Reading the interface between a minibinder and an Sm-like protein

The surface this binder covers combines an exposed strand edge, the helix beside it and a stretch of loop near the target's N-terminus. The target is an Sm ribonucleo-like protein from Bryobacterales, possibly a single domain of it, and the binder is 75 residues long. Every structure and binding outcome described here is computed, and none is measured.

Target sequence: MPKSKAPAQTFVEPQYLTELVQSKAPVRVKLLTDEEYEGYIEYWDAGFIRLTRTDGPNLFIFKDQIKYIAELKD

Starting binder: GKFPGPAIIIFGPRYGGYSVYALFRQILRRPDLSDEEKLEEARRRLREYFPELSDEDIEFIVEQLREYLRELRRR

Co-folded model of the target and the binder:
């Protein structure tokens, strides 16, 4: 393969998070601890998200604890 | 959602999240690669870019990319 590169930043995180908030899309948030939480993102800022869960307490999750956020599809 | 492709953001050791679609859109559009070749390259890059992802995490993301490729073929 050609030369290895560090990934360029995609700069779409704010737009993606805003869409998830507006649509109340169900998401999975996977943490560095391998804990998983499901719910929808109620609001967010530069450092954290507010996750509203259907089956448990709502959470503030710092972004630096997150491996990924994925929209759950049918 | 509103964004094309898999709706996944990965948070690496750097500030801010990475859109999976935006990271891989160039590979996903390669007409010279089979779907499996595209997915193997994505898997390789995920391991390189995000060492904190487990093999299970990577396979989850690769499965979302596979489903996106299947959706493209239905259009």
């Amino acid at each position: 393969m050609p030369k290895s590169k560090a990934p360029a930043q995609t700069f779409v995180e704010p737009q993606y998070l805003t869409e998830l908030v507006q649509s109340k899309a169900p998401v999975r948030v996977k943490l560095l601890t391998d804990e998983e939480y499901e719910g929808y993102i109620e609001y967010w800022d530069a450092g954290f998200i507010r996750l509203t869960r259907t089956d448990g307490p709502n959470l503030f999750i710092f972004k630096d604890q997150i491996k990924y956020i994925a929209e759950l599809k049918d | 959602g509103k964004f094309p492709g898999p709706a996944i953001i990965i948070f690496g050791p750097r500030y801010g999240g990475y859109s999976v679609y935006a990271l891989f859109r160039q590979i996903l559009r390669r007409p010279d690669l089979s779907d499996e070749e595209k997915l193997e390259e994505a898997r390789r890059r995920l391991r390189e870019y995000f060492p904190e992802l487990s093999d299970e995490d990577i396979e989850f993301i690769v499965e979302q990319l596979r489903e996106y490729l299947r959706e493209l073929r239905r259009r």

At the start, the binder's first strand pairs with the target's edge, with Ile9 and Phe11 forming backbone hydrogen bonds to target Ile69 and Lys67. The following loop and first helix lie along target Pro7, Gln9 and Thr10. From the binder's third helix, Asp57 forms salt bridges to target Lys30 and Lys67, while Phe60 rests against target Tyr68 and Ala70.

Each candidate adds one or two swaps to the incumbent, the best design so far, and is compared with it. Residues belong to the binder unless marked as the target's.

The first candidate carries G17P and F24L, and its predicted affinity worsens. Gly17, in a loop, makes a backbone hydrogen bond to target Glu13. Proline, which has no backbone NH, merely leans on that glutamate and bonds to target Thr10 instead. Position 24 has no steady target contact in either form. The loop change is the more visible one, but the two swaps cannot be separated here. The starting design stays.

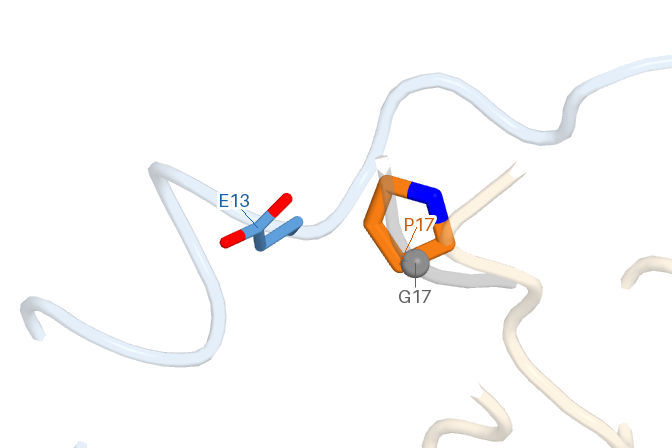
G17P beside target Glu13, with the old side chain gray, the new one orange and the target's residues blue. Here and below, any dashes link polar atoms that lie close in one sampled model; the text follows the consensus of the predictions, so the two can differ.

For S19V with S54T, the model indicates improved binding. Ser19, in the same loop, makes a backbone hydrogen bond to target Thr10. Valine instead nestles against Val12 and Tyr16 of the target, plausibly covering a nonpolar patch that serine leaves open. Loop position 54 only grazes the target before and after. Credit belongs to the pair, and both swaps enter the incumbent.

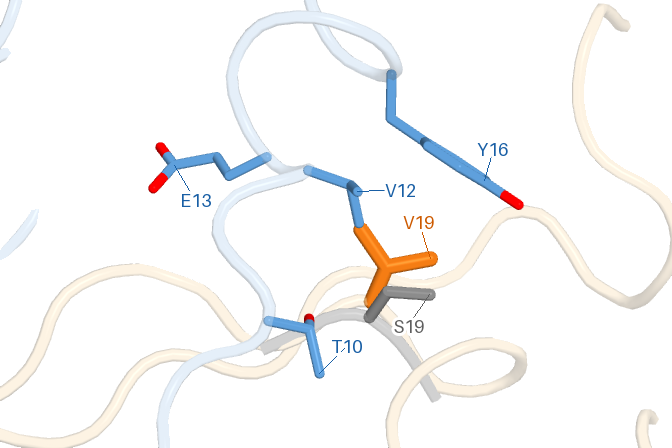
S19V among target Thr10, Val12, Glu13 and Tyr16.

The binding prediction for Y49F with T54I is a large loss. Tyr49, in the second helix, lies against target Pro7, and Thr54 brushes target Asp34 and Lys67. The candidate has no reliable placement on the target, so its contacts cannot be read. Each swap removes a hydroxyl, but which matters is unknown, and neither is kept.

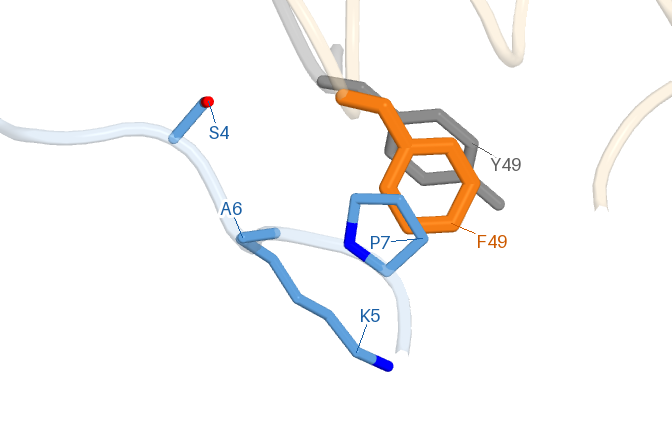
Y49F laid onto the earlier design's pose, near target Ser4, Lys5, Ala6 and Pro7.

In this model, D57W appears to leave the binder far worse at binding. Asp57 pairs with target Lys30 and Lys67 and touches target Tyr68. With tryptophan, no trustworthy arrangement of the complex emerges. A bulky neutral ring cannot form salt bridges, and the site probably favors a compact acid even with target Asp34 close by. Asp57 stays.

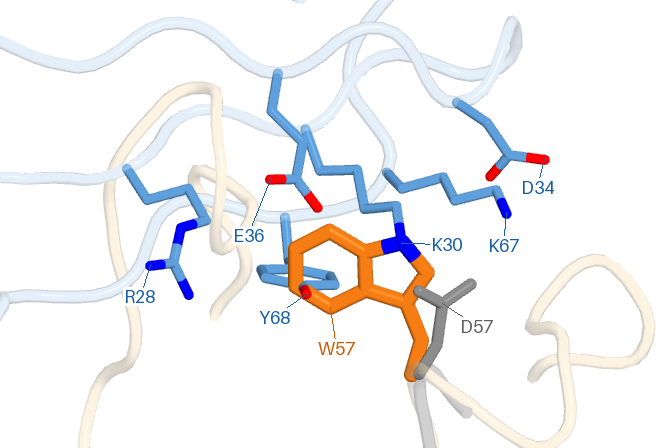
D57W laid onto the earlier design's pose, near target Lys30, Asp34, Lys67 and Tyr68.

The F50A candidate is predicted to bind far less strongly than the incumbent. Phe50, in the loop after the second helix, has no steady target contact, yet with alanine the binder finds no dependable position. Interface contacts do not explain this, though the ring may support the binder's own fold. The swap is dropped.

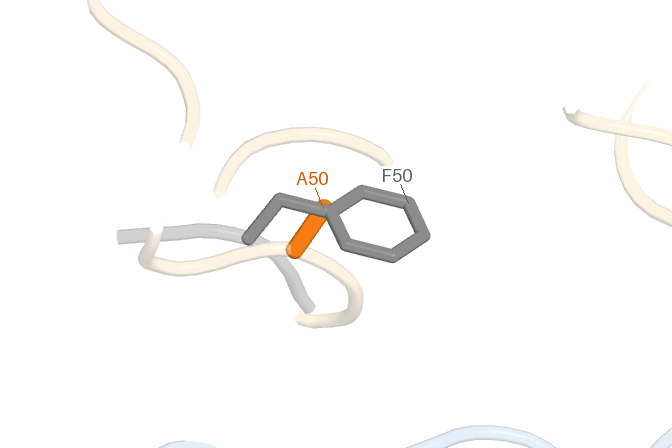
F50A laid onto the earlier design's pose, with no target residue close enough to draw.

Next come L53A and D57E, and predicted affinity worsens sharply. Loop residue Leu53 rests against target Lys67, a contact alanine loses. Glu57 keeps the salt bridges but leans on target Lys67 in place of target Tyr68. Preserving the charge is therefore not enough: the missing leucine, the longer acid or both may be responsible. Neither is kept.

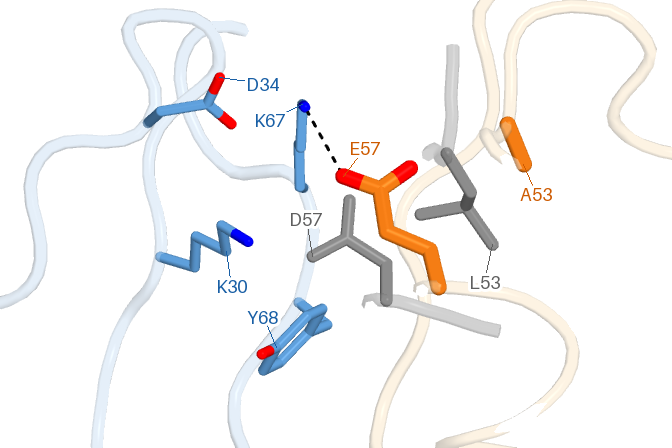
D57E and L53A near target Lys30, Asp34, Lys67 and Tyr68.

For Y18L with F60Y, the model indicates severely impaired binding. Loop residue Tyr18 lies along target Pro7 and Gln9 and hydrogen-bonds to that proline's backbone, whereas leucine holds no steady contact. Tyr60 gives up phenylalanine's seat on target Tyr68 and Ala70, and the whole binder shifts. With two aromatic contacts disturbed together, neither swap can be singled out. Both are discarded.

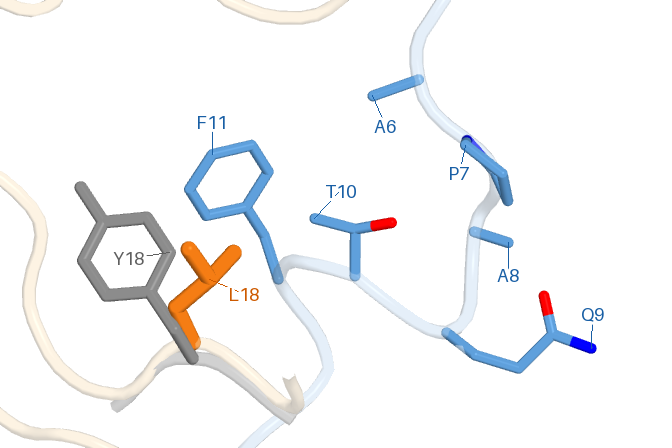
Y18L beside target Pro7, Ala8, Gln9 and Thr10.

The binding prediction for E67K is a gain. Neither glutamate nor lysine at this third-helix position touches the target steadily. Elsewhere, Pro6 settles against target Glu71 and Lys73 and Ala7 gains a hydrogen bond to target Glu71, while Phe3 and Ala7 lose some contact with the target's helix. The charge reversal presumably acts indirectly, by a route the contacts do not show. Lys67 joins the incumbent.

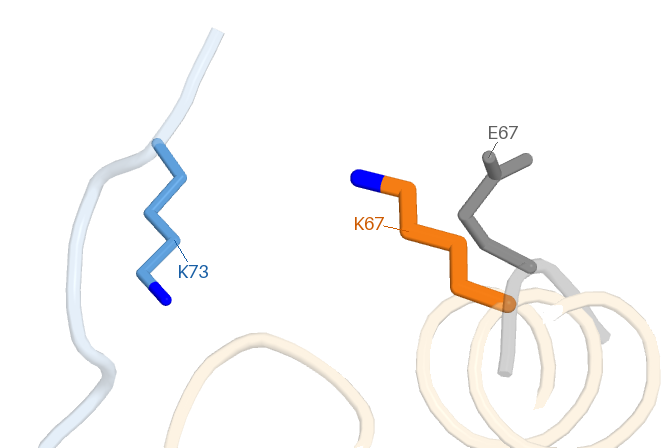
E67K with target Lys73.

In this model, G17P alone appears to leave the binder worse at binding. In the incumbent, the Gly17 backbone hydrogen-bonds to target Gln9 and Glu13. Proline loses those bonds and simply touches the glutamate. This isolates the swap and suggests that the loop needs glycine's small size and adaptable backbone. Gly17 stays.

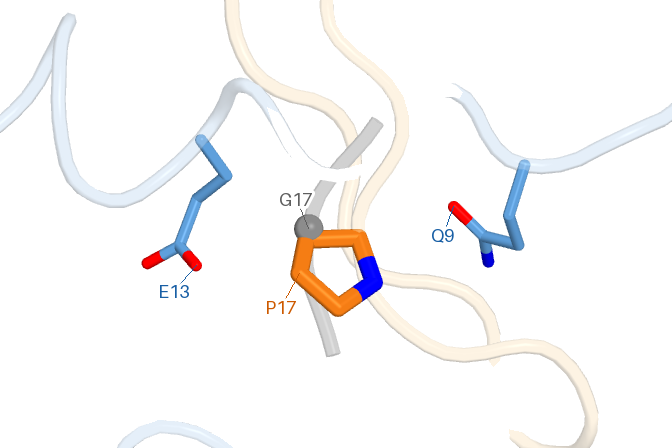
G17P beside target Gln9 and Glu13.

The candidate with L53Q and D57F is expected to bind far less strongly than the incumbent. Gln53 still touches target Lys67 and adds a hydrogen bond to its backbone. Phe57 retains contact with target Tyr68 but forfeits the salt bridges. That fits a preference for aspartate here, although replacing the leucine may also cost something. Both are dropped.

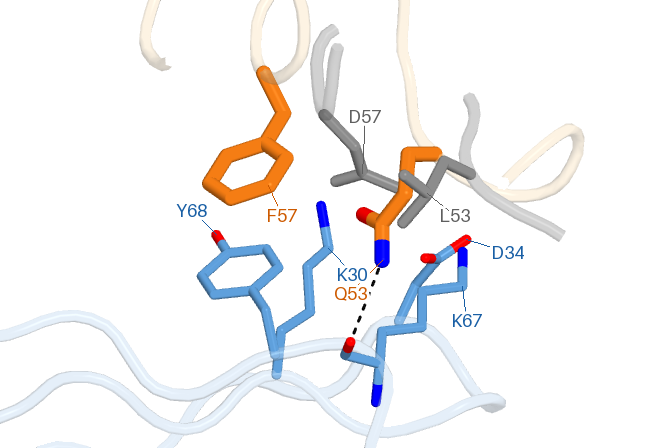
D57F and L53Q near target Lys30, Asp34, Lys67 and Tyr68.

With F11Y and G17P, predicted affinity worsens. Phe11 sits among target Glu13, Lys63, Ile66 and Ile69. Tyrosine keeps those contacts and the strand pairing, and adds a hydrogen bond to target Glu13. Pro17 again loses glycine's backbone bonds. Since G17P is unfavorable alone, the lesson is only that tyrosine does not rescue it. The incumbent stands.

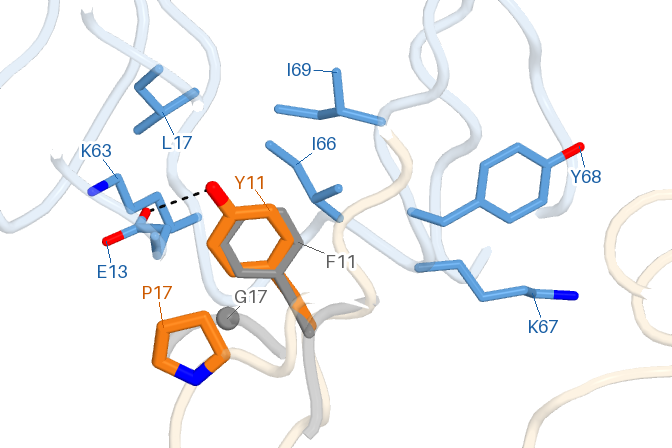
F11Y and G17P near target Glu13, Lys63, Ile66 and Ile69.

For I10F with T54S, the model indicates greatly impaired binding. Ile10, in the pairing strand, only skims target Lys67 and Tyr68, while phenylalanine presses against that tyrosine. Position 54 stays marginal on returning to serine. Meanwhile Pro6 loses its contacts with target Glu71 and Lys73. The larger ring may unsettle the strand, but its effect is not isolated. Neither swap survives.

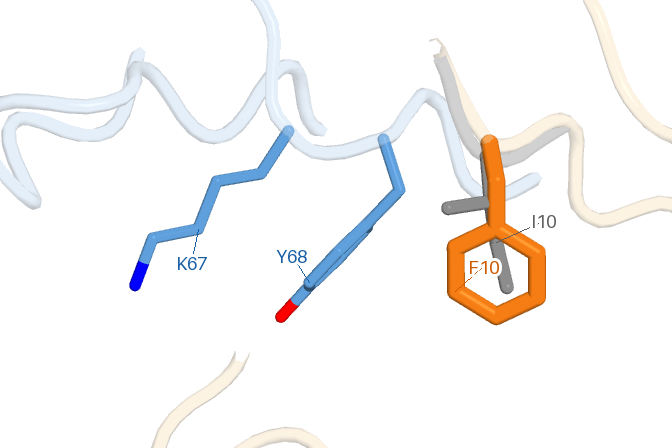
I10F beside target Lys67 and Tyr68.

The binding prediction for G17N with Y21W is a large loss. Asn17 touches and hydrogen-bonds to target Glu13, but glycine's backbone bonds are gone. In the first helix, Trp21 makes as little contact with target Tyr16 as tyrosine does. The result fits a need for glycine, though tryptophan may share the cost. Both are set aside.

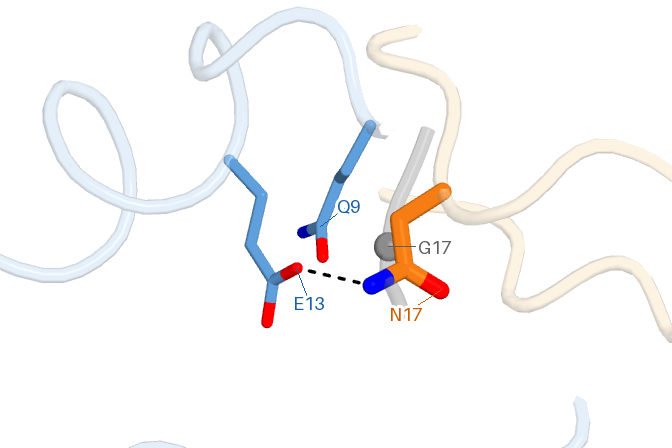
G17N beside target Gln9 and Glu13.

In this model, G17H appears to leave the binder worse at binding. Histidine also trades the backbone bonds for a side-chain bond to target Glu13, and neighboring Tyr18 loses its hydrogen bond to target Pro7. A bond from a side chain apparently does not replace the close backbone approach that glycine allows. The incumbent is unchanged.

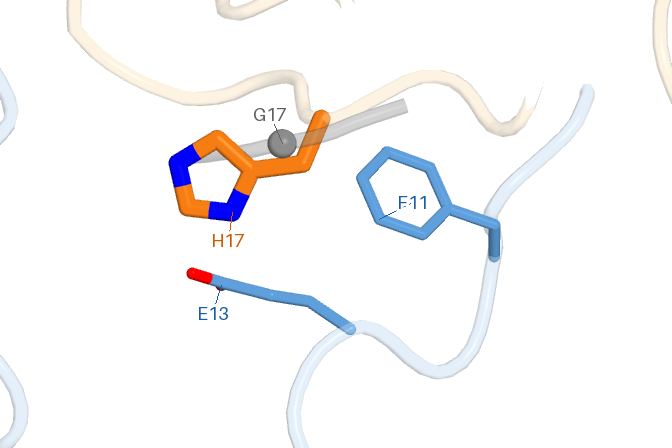
G17H beside target Phe11 and Glu13.

The candidate with A7T and Y21R is predicted to bind more strongly than the incumbent. Just before the strand, Thr7 keeps alanine's backbone bonds to target Glu71, adds a side-chain bond to it, and touches target Tyr16 and Leu20. Threonine's hydroxyl and methyl suit such a mixed site. Arg21 lies against target Tyr16, which Tyr21 only brushes, and the backbones of Phe3 and Gly5 now bond to target Lys73. Either swap could drive the gain, and both are carried forward.

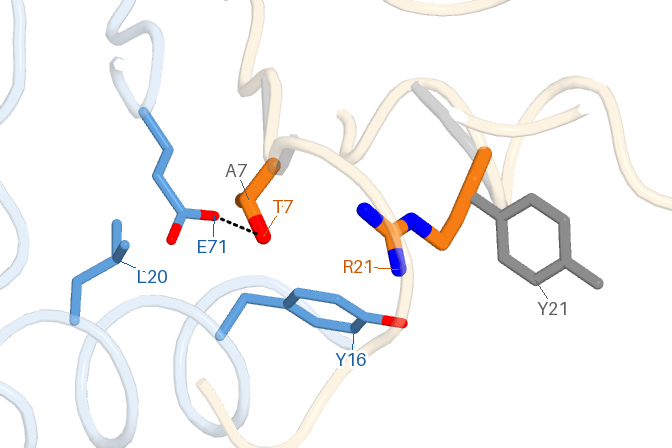
A7T and Y21R with target Tyr16, Leu20 and Glu71.

With E48F, predicted affinity worsens. Glu48, in the second helix, grazes target Ser4, while phenylalanine leans on target Lys3. Elsewhere, the backbone bonds to target Lys73 disappear and Phe3 leaves target Tyr16. A new contact near the tip of the target's chain seems poor compensation, although the link between these changes is unclear. Glu48 stays.

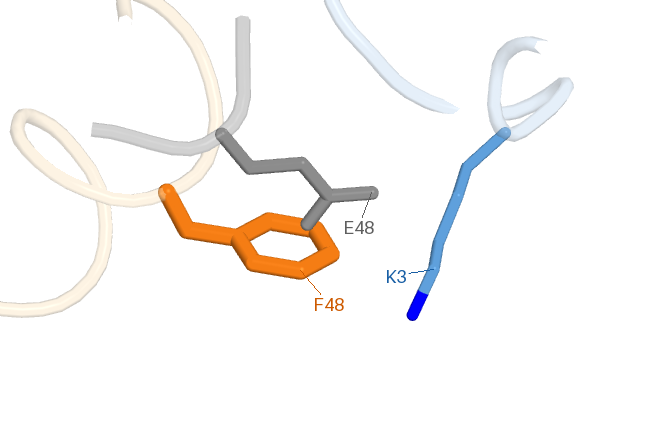
E48F beside target Lys3.

For G17P with E52M, the model indicates strongly impaired binding. Proline once more removes the backbone bonds to target Gln9 and Glu13. Loop residue Glu52 skims target Leu32 and Lys67, and methionine skims only the lysine. The bonds to target Lys73 also vanish. Proline probably contributes, but these contacts leave the size of the drop unexplained. Neither is kept.

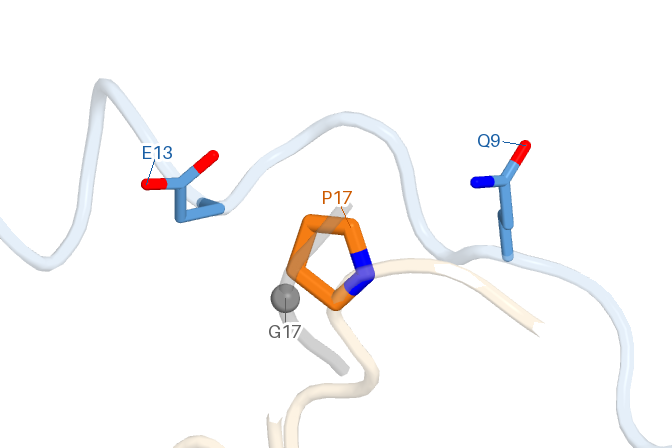
G17P beside target Gln9 and Glu13.

The binding prediction for F11Y with E52M is a loss. Tyr11 again adds a hydrogen bond to target Glu13 while keeping phenylalanine's contacts, and Met52 gains no real hold. Lys2 loses a contact with target Glu19, and the bonds to target Lys73 are absent. Neither swap is tested alone, so the cause remains open. The incumbent stands.

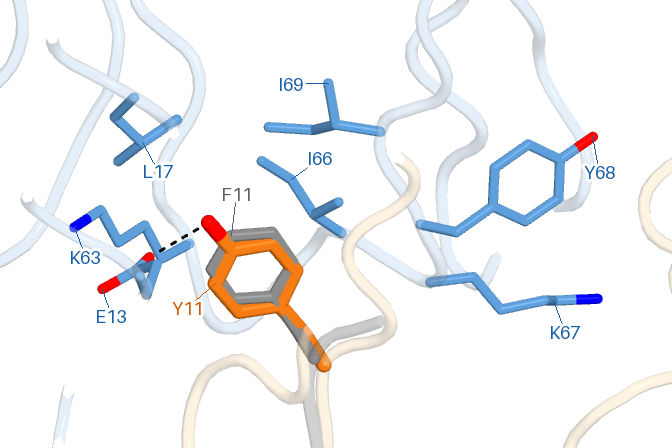
F11Y among target Glu13, Leu17, Lys63, Ile66 and Ile69.

The best design overall carries A7T, S19V, Y21R, S54T and E67K. It is predicted to bind far better than the start, with a confidently modelled interface.

Final binder: GKFPGPTIIIFGPRYGGYVVRALFRQILRRPDLSDEEKLEEARRRLREYFPELTDEDIEFIVEQLRKYLRELRRR

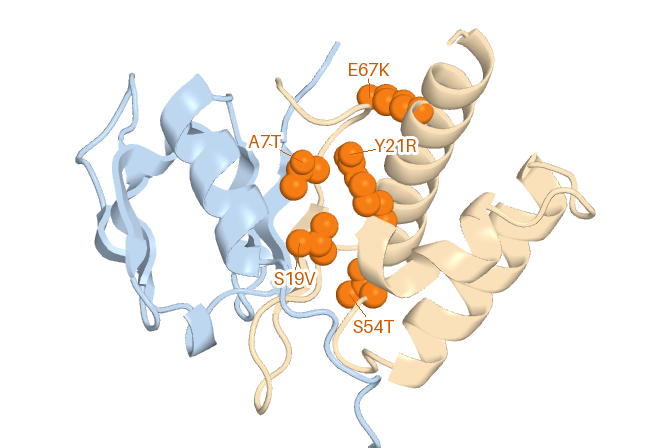
The whole final complex, with the target pale blue, the binder pale orange and side chains that differ from the start as orange spheres.

The predictions favor a binder that pairs backbone to backbone with target Lys67, Ile69 and Glu71, using a small hydroxyl-bearing residue at position 7 and nonpolar Ile9 and Phe11. They favor covering target Tyr16 with Thr7, a compact hydrophobic Val19 and the long side chain of Arg21, though each of these arrives as part of a pair. Along the target's N-terminal loop, they favor glycine at 17, with aromatic Tyr18 and Tyr49 against target Pro7. Across the target's strands, they favor a short acid at 57 for target Lys30 and Lys67, supported by nonpolar Leu53 and Phe60. Away from direct contact, they favor keeping the ring of Phe50 and having lysine rather than glutamate at 67.

The clearest things to avoid are replacing Gly17, putting a bulky neutral residue at 57, trimming Phe50 and placing phenylalanine at 48. An extra hydrogen bond or aromatic contact is not enough by itself, since several candidates gain one and are still predicted to bind less well.